# Reading an antibody interface with an Imm33-like protein, one swap at a time

The surface this antibody Fv covers on its target, a bacterial Imm33-like domain-containing protein, centres on a helical stretch and the strand leading into it, with loops around the rim. It mixes acidic, aromatic and aliphatic side chains.

Target sequence: MNIKESQLKICAKYQSEFEQLKPNEMVAIALDTLGQMPIVGQRIVLEKDEKVSWFIYCGEYSDANDFYKPIHWYHLIEILPEVLPYLGLEQGFRFIIDNEGYEDVWKDEN

Starting design: VH: QVQLVQSGAEVKKPGASVKVSCKAFGYNVIVYSIHWVRQAPGQGLEWVGWISMSKGITNYAQKFQGRVTMTRDTSISTAYMELSRLRSDDTAVYYCARLDFVEGALDIWGQGTMVTVSS VL: DIQMTQSPSSVSASVGDRVTIACRASESIDDVLNWYQQRPGKAPQLLIYAASTLQSGVPSRFSGSGSGTDFTLTINSLQPEDFATYYCQQHYGGLITFGGGTKLEIK

The two are predicted to dock like this:
Amino acid sequence: MNIKESQLKICAKYQSEFEQLKPNEMVAIALDTLGQMPIVGQRIVLEKDEKVSWFIYCGEYSDANDFYKPIHWYHLIEILPEVLPYLGLEQGFRFIIDNEGYEDVWKDEN
Amino acid sequence: QVQLVQSGAEVKKPGASVKVSCKAFGYNVIVYSIHWVRQAPGQGLEWVGWISMSKGITNYAQKFQGRVTMTRDTSISTAYMELSRLRSDDTAVYYCARLDFVEGALDIWGQGTMVTVSS
Amino acid sequence: DIQMTQSPSSVSASVGDRVTIACRASESIDDVLNWYQQRPGKAPQLLIYAASTLQSGVPSRFSGSGSGTDFTLTINSLQPEDFATYYCQQHYGGLITFGGGTKLEIK
């Protein structure tokens, strides 16, 4: 199953519109947390000219200034492919997943 | 010191296989991937594929699909590339390189491993 | 696949010269283009990423420009250590392709 097909499946499951990421879009990812569980993601409502669509970390959140690093979203297949099916969820969605089948997906009412 | 150190030169006969190692020093391997790039004598750089150090997931250039296998052992911070059914036109220097995802670039390269395929 | 075409394939120049090397993508790659320098007998080294950002430790005589399909690497006031082969490389959408290389030789 290719990435788009898996994203459409997740969108259908959680009653989200499909918002496909463009190749130049980025994610803010806490690279130093890779390997920890759970994996937590949030798709924000983009302001004009913003390119960072998702915020992703593993394990524990930190508010340190250098916690997140911006990367192009298509690099995620190399380091965190587990999140790819969720990246088509529309703005305002969050997910929590782990490596044992836990999946929690919801949309904020912001 | 951040570096990648590769195994030594190999001489192989056509039809054999070769396995090249790439050991990482001085950084956390699971926040990077390892890419393999080869260079035939007098020729340009050719991308072979990558391996996810954290997941072991691979992606190979179409030309090498079915002949290349990339593996890793995170306990010793080492990536491997095995190329089977060798032909004379597989003679090349094989490099491993680390992808820095923030830069989107191969920022650290191994010294290269010469693989010579001759009868 | 996105193809990368470099020109010229080789250039002869003298110390102190200004040299421009071109790289063209077969389709738009935004600014997702890197430049590498390879000295004879050595591994490639990252020179420029994101079309125009110099890697740490790279001399300011190197500069990169372009976006979309047309990119250039410029070397001002060539030094003896700059005689090498230069490669562009794209990663737009996650697939990697290199240009054919430009060999810069002493005239």
């Amino acid at each position: 199953m290719n990435i788009k097909e898996s994203q459409l499946k997740i969108c259908a499951k959680y009653q989200s519109e499909f918002e496909q990421l463009k190749p130049n879009e980025m994610v803010a990812i806490a690279l130093d947390t890779l390997g920890q569980m759970p994996i937590v993601g949030q798709r924000i409502v983009l302001e004009k000219d913003e390119k960072v669509s998702w915020f992703i970390y593993c394990g524990e959140y930190s508010d340190a200034n250098d916690f997140y690093k911006p990367i192009h979203w298509y690099h995620l297949i190399e380091i965190l492919p587990e999140v790819l099916p969720y990246l088509g969820l529309e703005q305002g969605f969050r997910f929590i997943i782990d490596n044992e089948g836990y999946e929690d997906v919801w949309k904020d009412e912001n | 010191q951040v570096q990648l150190v590769q195994s030594g030169a190999e001489v192989k006969k056509p039809g054999a296989s070769v396995k090249v190692s790439c050991k990482a020093f001085g950084y956390n391997v699971i926040v990077y991937s390892i890419h393999w790039v080869r260079q035939a004598p007098g020729q340009g750089l050719e991308w072979v594929g990558w391996i996810s150090m954290s997941k072991g997931i691979t992606n190979y250039a179409q030309k090498f699909q079915g002949r290349v296998t990339m593996t890793r052992d995170t306990s010793i911070s080492t990536a491997y590339m095995e190329l089977s059914r060798l032909r004379s036109d597989d003679t090349a220097v094989y490099y491993c390189a680390r992808l820095d995802f923030v830069e989107g670039a191969l920022d650290i390269w191994g010294q290269g491993t010469m693989v010579t395929v001759s009868s | 696949d996105i193809q990368m075409t470099q020109s010229p394939s080789s250039v002869s120049a003298s110390v102190g010269d200004r040299v421009t090397i071109a790289c063209r993508a077969s389709e738009s790659i935004d600014d997702v283009l890197n430049w590498y320098q390879q000295r004879p007998g050595k591994a490639p080294q990252l020179l420029i990423y994101a079309a125009s950002t110099l890697q740490s430790g790279v001399p300011s005589r190197f500069s990169g420009s372009g976006s979309g399909t047309d990119f250039t690497l410029t070397i001002n006031s060539l030094q003896p250590e700059d005689f090498a082969t230069y490669y562009c490389q794209q990663h737009y959408g996650g697939l990697i392709t290199f240009g054919g290389g430009t060999k810069l030789e002493i005239k």

All structures and changes in binding described here are computed predictions, not measurements. Binder residues carry a VH or VL label, and residues without one belong to the target. Numbering runs sequentially along each chain and follows no antibody scheme. Each trial compares one swap with the baseline, the best design up to that point.

## Trial 1: VH K55Y

Once VH K55Y is made, the binder is predicted to grip the target more tightly than the starting design does. In CDR-H2, VH Lys55 rests against Pro81 and forms a salt bridge with Glu82. Tyrosine trades the salt bridge for a hydrogen bond to the same glutamate and lies across Ile79, Pro81 and Glu82. A broad ring with a polar tip seems to suit this partly nonpolar, partly acidic patch. The swap joins the baseline.

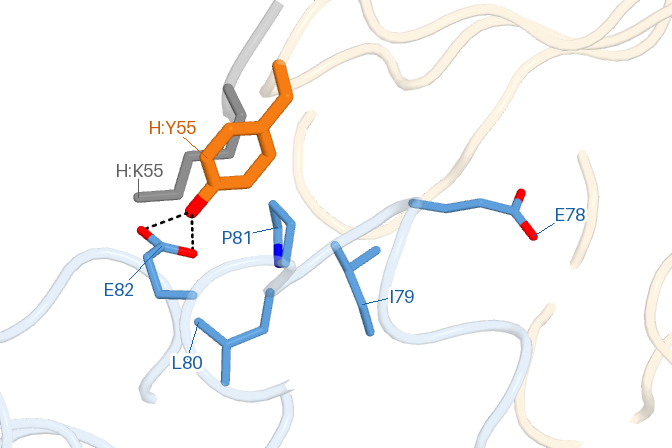
VH K55Y, with the old side chain in gray, the new one in orange and target residues Glu78 through Glu82 in blue. Only one of the repeated predictions is pictured each time, with dashes for its possible hydrogen bonds; the text goes by what most predictions agree on, which may be fewer bonds.

## Trial 2: VH S33N

With VH S33N in place, the modelled binder engages the target far less readily. VH Ser33, in CDR-H1, hydrogen-bonds to Glu78. Asparagine keeps that bond and also presses against the glutamate, while VH Trp50 loses contact with Ile77. The extra bulk may disturb the neighbouring fit, and serine stays.

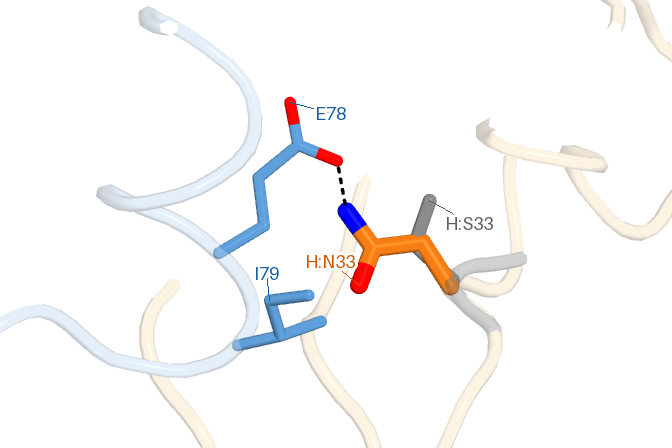
VH S33N beside target Glu78 and Ile79.

## Trial 3: VH V102Y

If VH V102Y were made, binding would be expected to suffer. VH Val102, in CDR-H3, sits against Lys69 on the target's strand, whereas tyrosine meets Pro70 instead. A lysine has a long hydrocarbon stem, which the compact valine may be using as a nonpolar surface. The baseline keeps valine.

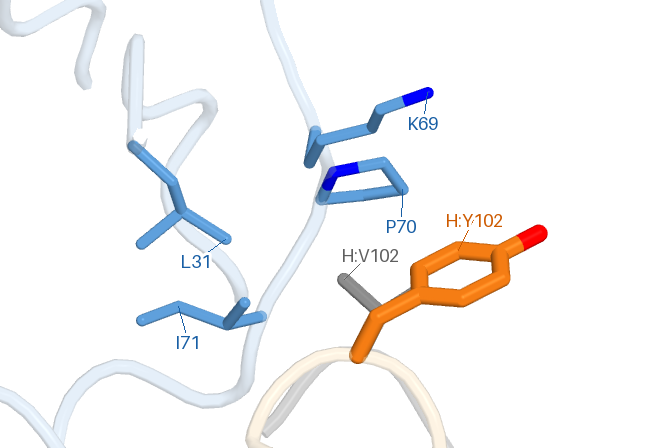
VH V102Y with target Leu31, Lys69, Pro70 and Ile71.

## Trial 4: VL Y92G

As I read the prediction, VL Y92G is a loss for binding. VL Tyr92, in CDR-L3, covers the loop residues Pro23 and Asn24. Glycine, having no side chain, only grazes Asn24 and Tyr74, and neighbouring VL His91 loses its side-chain hydrogen bond to Tyr74. The ring probably supplies contact surface and helps steady its own loop, and it is retained.

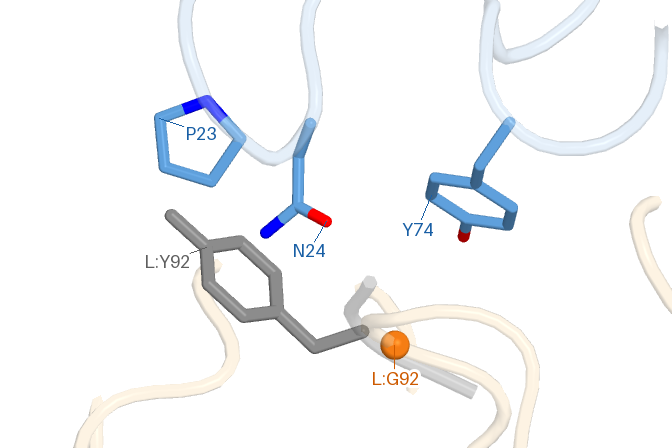
VL Y92G near target Pro23, Asn24 and Tyr74.

## Trial 5: VH Y55M

The VH Y55M variant is expected to show weaker binding than the baseline. Methionine still reaches Pro81 but gives up the tyrosine's contacts with Ile79 and Glu82, including the hydrogen bond. Hydrophobic character alone appears to be a poor substitute for the ring and its hydroxyl. VH Tyr55 remains.

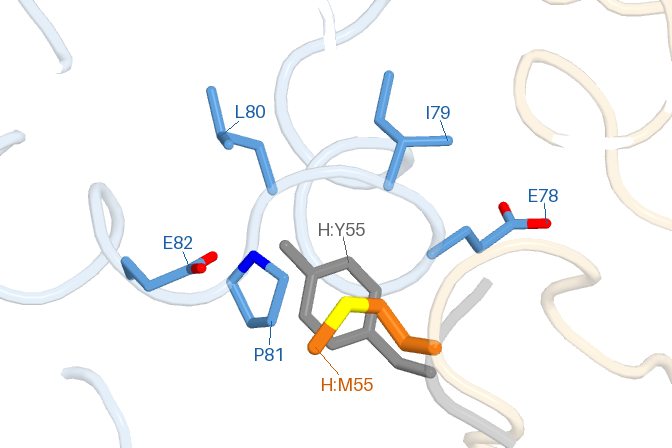
VH Y55M alongside target residues Glu78 through Glu82.

## Trial 6: VH F101Y

Once VH F101Y is made, the predicted grip on the target loosens. VH Phe101, in CDR-H3, nestles among Ile71, His75, Glu78 and Ile79. Tyrosine keeps all these neighbours and adds a hydrogen bond to Glu78, so the contacts do not explain the loss. One possibility is that stripping water from the hydroxyl costs more than the new bond repays. Phenylalanine stays.

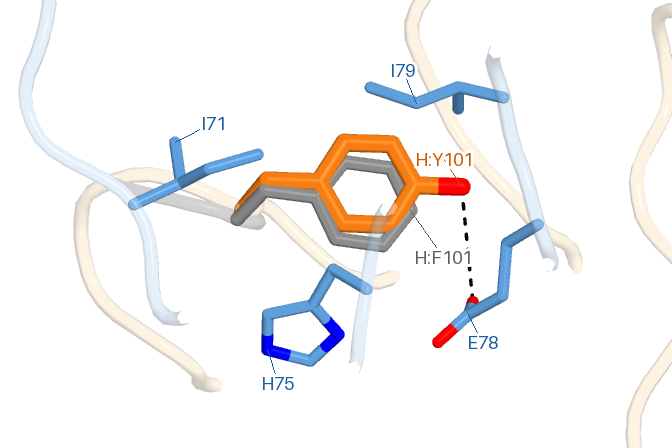
VH F101Y among target Ile71, His75, Glu78 and Ile79.

## Trial 7: VL G93D

Carrying VL G93D, the binder is predicted to bind less readily. VL Gly93, in CDR-L3, lies at the edge of contact with Pro23 and Tyr74. Aspartate merely brushes Tyr74 and finds no partner on the target for its charge. Such faint contacts settle little, though an unpaired charge or the loss of glycine's backbone freedom could be responsible. The swap is dropped.

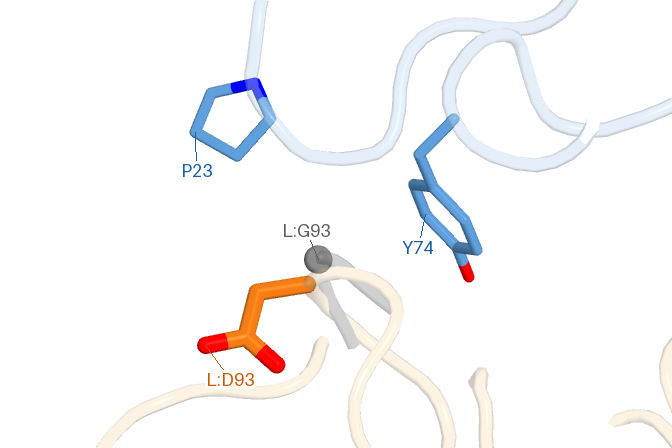
VL G93D next to target Pro23 and Tyr74.

## Trial 8: VH I57L

If VH I57L were made, predicted binding would be essentially untouched. VH Ile57, in CDR-H2, leans on Pro81, and leucine does the same. Both are branched hydrocarbons of equal size, which probably explains why either serves against the proline ring. With no clear gain, the baseline keeps isoleucine.

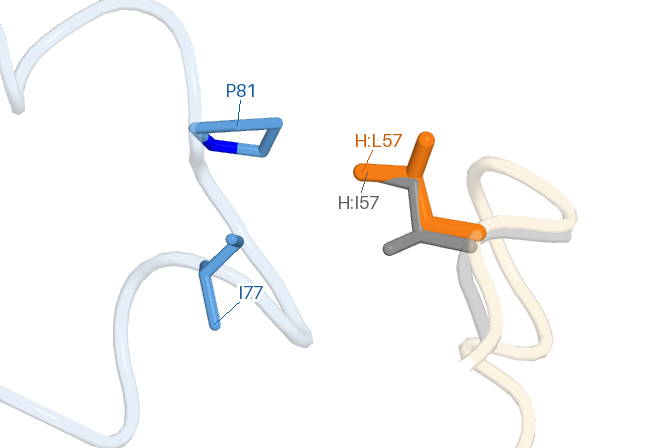
VH I57L with target Ile77 and Pro81.

## Trial 9: VH V31M

Judging by the prediction, VH V31M is a non-event for binding. VH Val31, in CDR-H1, touches Leu34, while the longer methionine reaches the target's Leu31 and Asp32 instead. The new contacts seem to be worth about as much as the old, and valine stays.

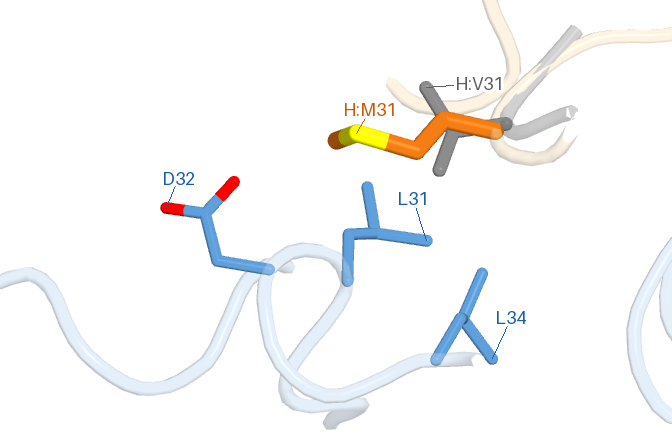
VH V31M near target Leu31, Asp32 and Leu34.

## Trial 10: VH V102P

The VH V102P variant is predicted to bind more weakly than the baseline. Proline leaves Lys69 for the target's Leu31 and Ile71, and VH Leu99 gains contact with His75, but these additions apparently fail to compensate. Both replacements for VH Val102 lose Lys69, which suggests that this contact matters; proline may also constrain CDR-H3 unfavourably. Valine is kept.

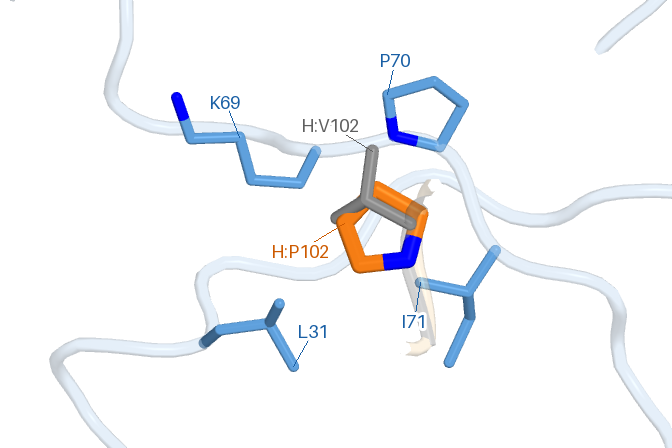
VH V102P with target Leu31, Lys69, Pro70 and Ile71.

## Trial 11: VL H91D

Once VL H91D is made, the binder is expected to hold the target more tightly. VL His91, in CDR-L3, hydrogen-bonds to Tyr74 through both backbone and side chain. Aspartate preserves the backbone bond and directs its side chain to His75. A carboxylate is a good acceptor for a histidine's ring NH, which plausibly makes this the better pairing. The swap enters the baseline alongside VH K55Y.

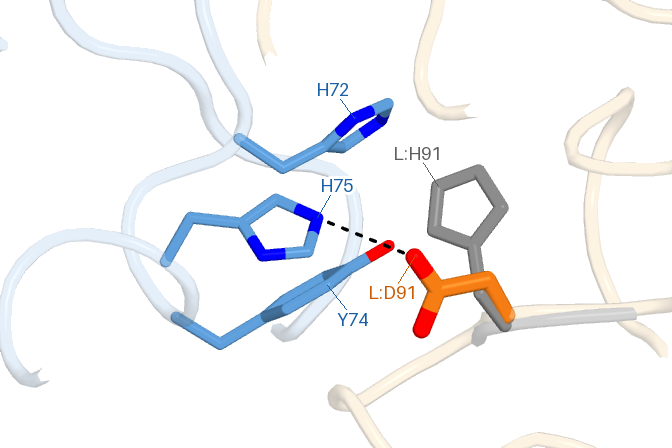
VL H91D beside target His72, Tyr74 and His75.

## Trial 12: VL Y92H

With VL Y92H, the modelled binder takes hold less readily. Where tyrosine lies against Pro23 and Asn24, histidine only skims Pro23 and Tyr74. The salt bridge between VL Asp30 and Lys51 disappears too. Together with the glycine result, this suggests that the position benefits from tyrosine's size and reach. VL Tyr92 stays.

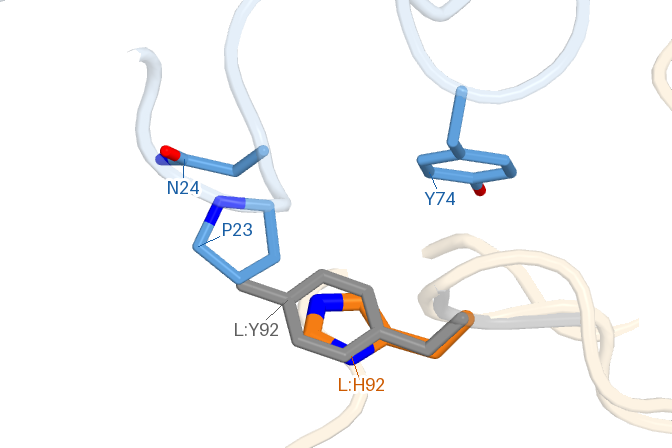
VL Y92H near target Pro23, Asn24 and Tyr74.

## Trial 13: VH I57M

If VH I57M were made, computed binding would be compromised. In the current baseline, VH Ile57 fits against both Ile77 and Pro81, and methionine makes only glancing contact with either. VH Ser33 moves against Glu78 and VH Tyr55 against Leu80, evidently without making up the difference. Since leucine is tolerated, a branched side chain may fill this spot better than a flexible, unbranched one. Isoleucine remains.

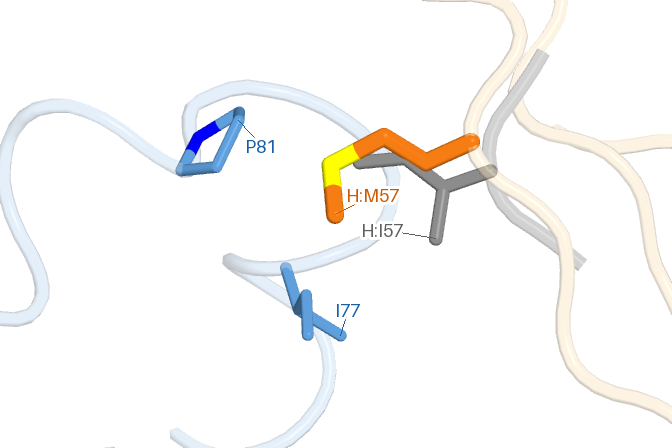
VH I57M with target Ile77 and Pro81.

## Trial 14: VH S52R

As I read the prediction, VH S52R is a large loss for binding. VH Ser52, in CDR-H2, tucks against Glu78 and hydrogen-bonds to its backbone. The arginine variant cannot be placed reliably on the target, so its contacts are unknown. A long, charged side chain probably cannot fit where serine approaches so closely, even with an acidic partner nearby. Serine is retained.

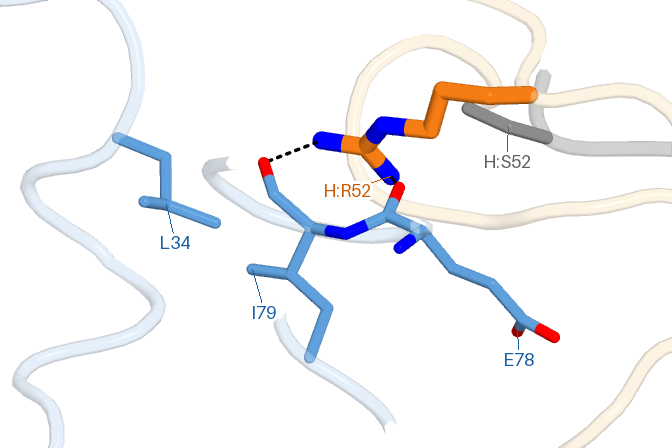
VH S52R with target Leu34, Glu78 and Ile79.

## Trial 15: VH L99F

The VH L99F variant is expected to show stronger binding than the baseline. VH Leu99, in CDR-H3, scarcely reaches His75 and Glu78, whereas phenylalanine settles against His75. The larger, flat ring likely closes a gap and offers the histidine a better-matched surface. The swap is carried forward.

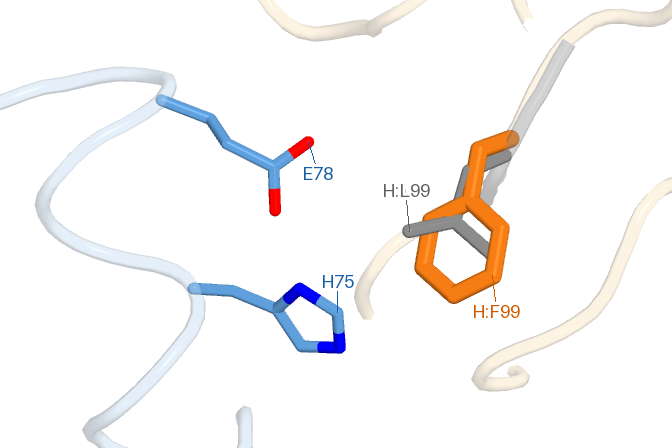
VH L99F beside target His75 and Glu78.

## Trial 16: VH V31L

Once VH V31L is made, the predicted grip is about as tight as the baseline's. Leucine touches Leu34 just as valine does. Taken with the methionine result, this suggests that the position accepts several nonpolar shapes without rewarding added size. Valine stays.

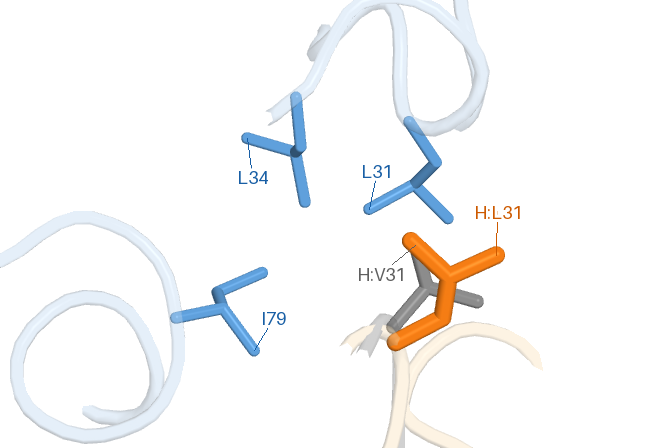
VH V31L near target Leu31, Leu34 and Ile79.

## Trial 17: VH S33H

Bearing VH S33H, the binder is predicted to bind far less readily. Histidine maintains serine's hydrogen bond to Glu78 and adds close contact with it, but VH Ile57 parts from Ile77. As with asparagine, a larger residue keeps the bond while CDR-H2 loses a contact with Ile77, which points to crowding. The baseline keeps serine.

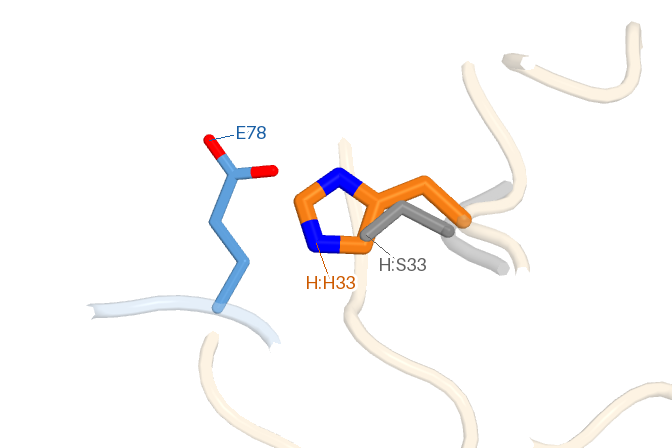
VH S33H next to target Glu78.

## Trial 18: VL D91F

If VL D91F were made, binding would be expected to weaken sharply. The backbone hydrogen bond to Tyr74 survives, but phenylalanine simply rests against His75 where aspartate hydrogen-bonds to it. Aspartate also outperforms histidine here, so a small acceptor aimed at His75 appears preferable to a ring. VL Asp91 stays.

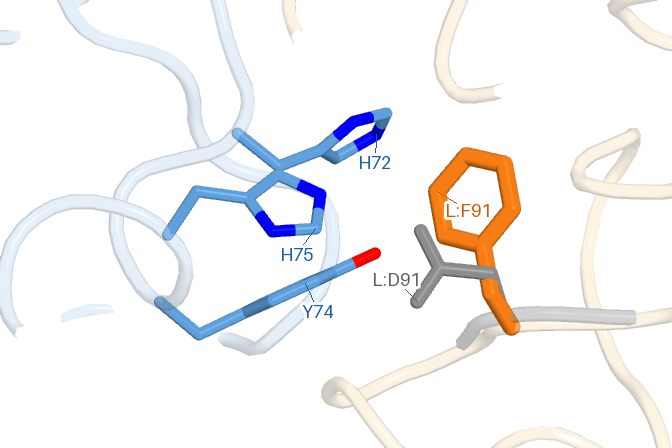
VL D91F beside target His72, Tyr74 and His75.

## The final design: VH K55Y, VH L99F and VL H91D

The best design overall combines these three swaps. It is predicted to bind far better than the starting design, and its interface is modelled with confidence.

Final design: VH: QVQLVQSGAEVKKPGASVKVSCKAFGYNVIVYSIHWVRQAPGQGLEWVGWISMSYGITNYAQKFQGRVTMTRDTSISTAYMELSRLRSDDTAVYYCARFDFVEGALDIWGQGTMVTVSS VL: DIQMTQSPSSVSASVGDRVTIACRASESIDDVLNWYQQRPGKAPQLLIYAASTLQSGVPSRFSGSGSGTDFTLTINSLQPEDFATYYCQQDYGGLITFGGGTKLEIK

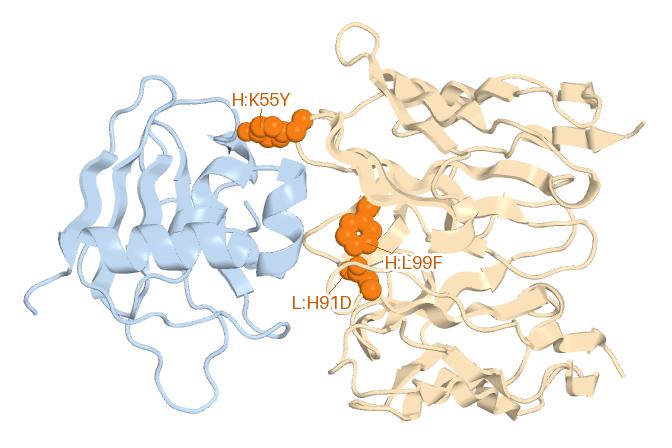
The whole final complex, with the target in pale blue, the binder in pale orange and the side chains that differ from the start as orange spheres.

## What this target wants from a binder

The predictions favour an interface built around the target's His75 and Glu78. Next to Glu78, they prefer small hydrogen-bonding side chains, VH Ser33 and VH Ser52, with VH Trp50 and VH Ser54 also engaging that residue. Around His75, they favour nonpolar rings at VH Phe99 and VH Phe101, together with a compact acceptor at VL Asp91.

Farther along, the preferred partners are VH Tyr55, whose ring and hydroxyl span Ile79, Pro81 and Glu82, and a branched aliphatic residue at VH position 57. At the rim, the predictions favour VL Tyr92 over Pro23 and Asn24, glycine at VL position 93, and VH Val102 against Lys69. VH position 31 accepts valine, leucine or methionine about equally.

The swaps most worth avoiding, by these predictions, enlarge VH Ser33 or VH Ser52, or replace VL Asp91 with a nonpolar ring. An added hydrogen bond, as with tyrosine at VH position 101, is no guarantee of a gain. Extra bulk seems to pay where there is target surface left to cover, and to cost where a small residue already fits closely.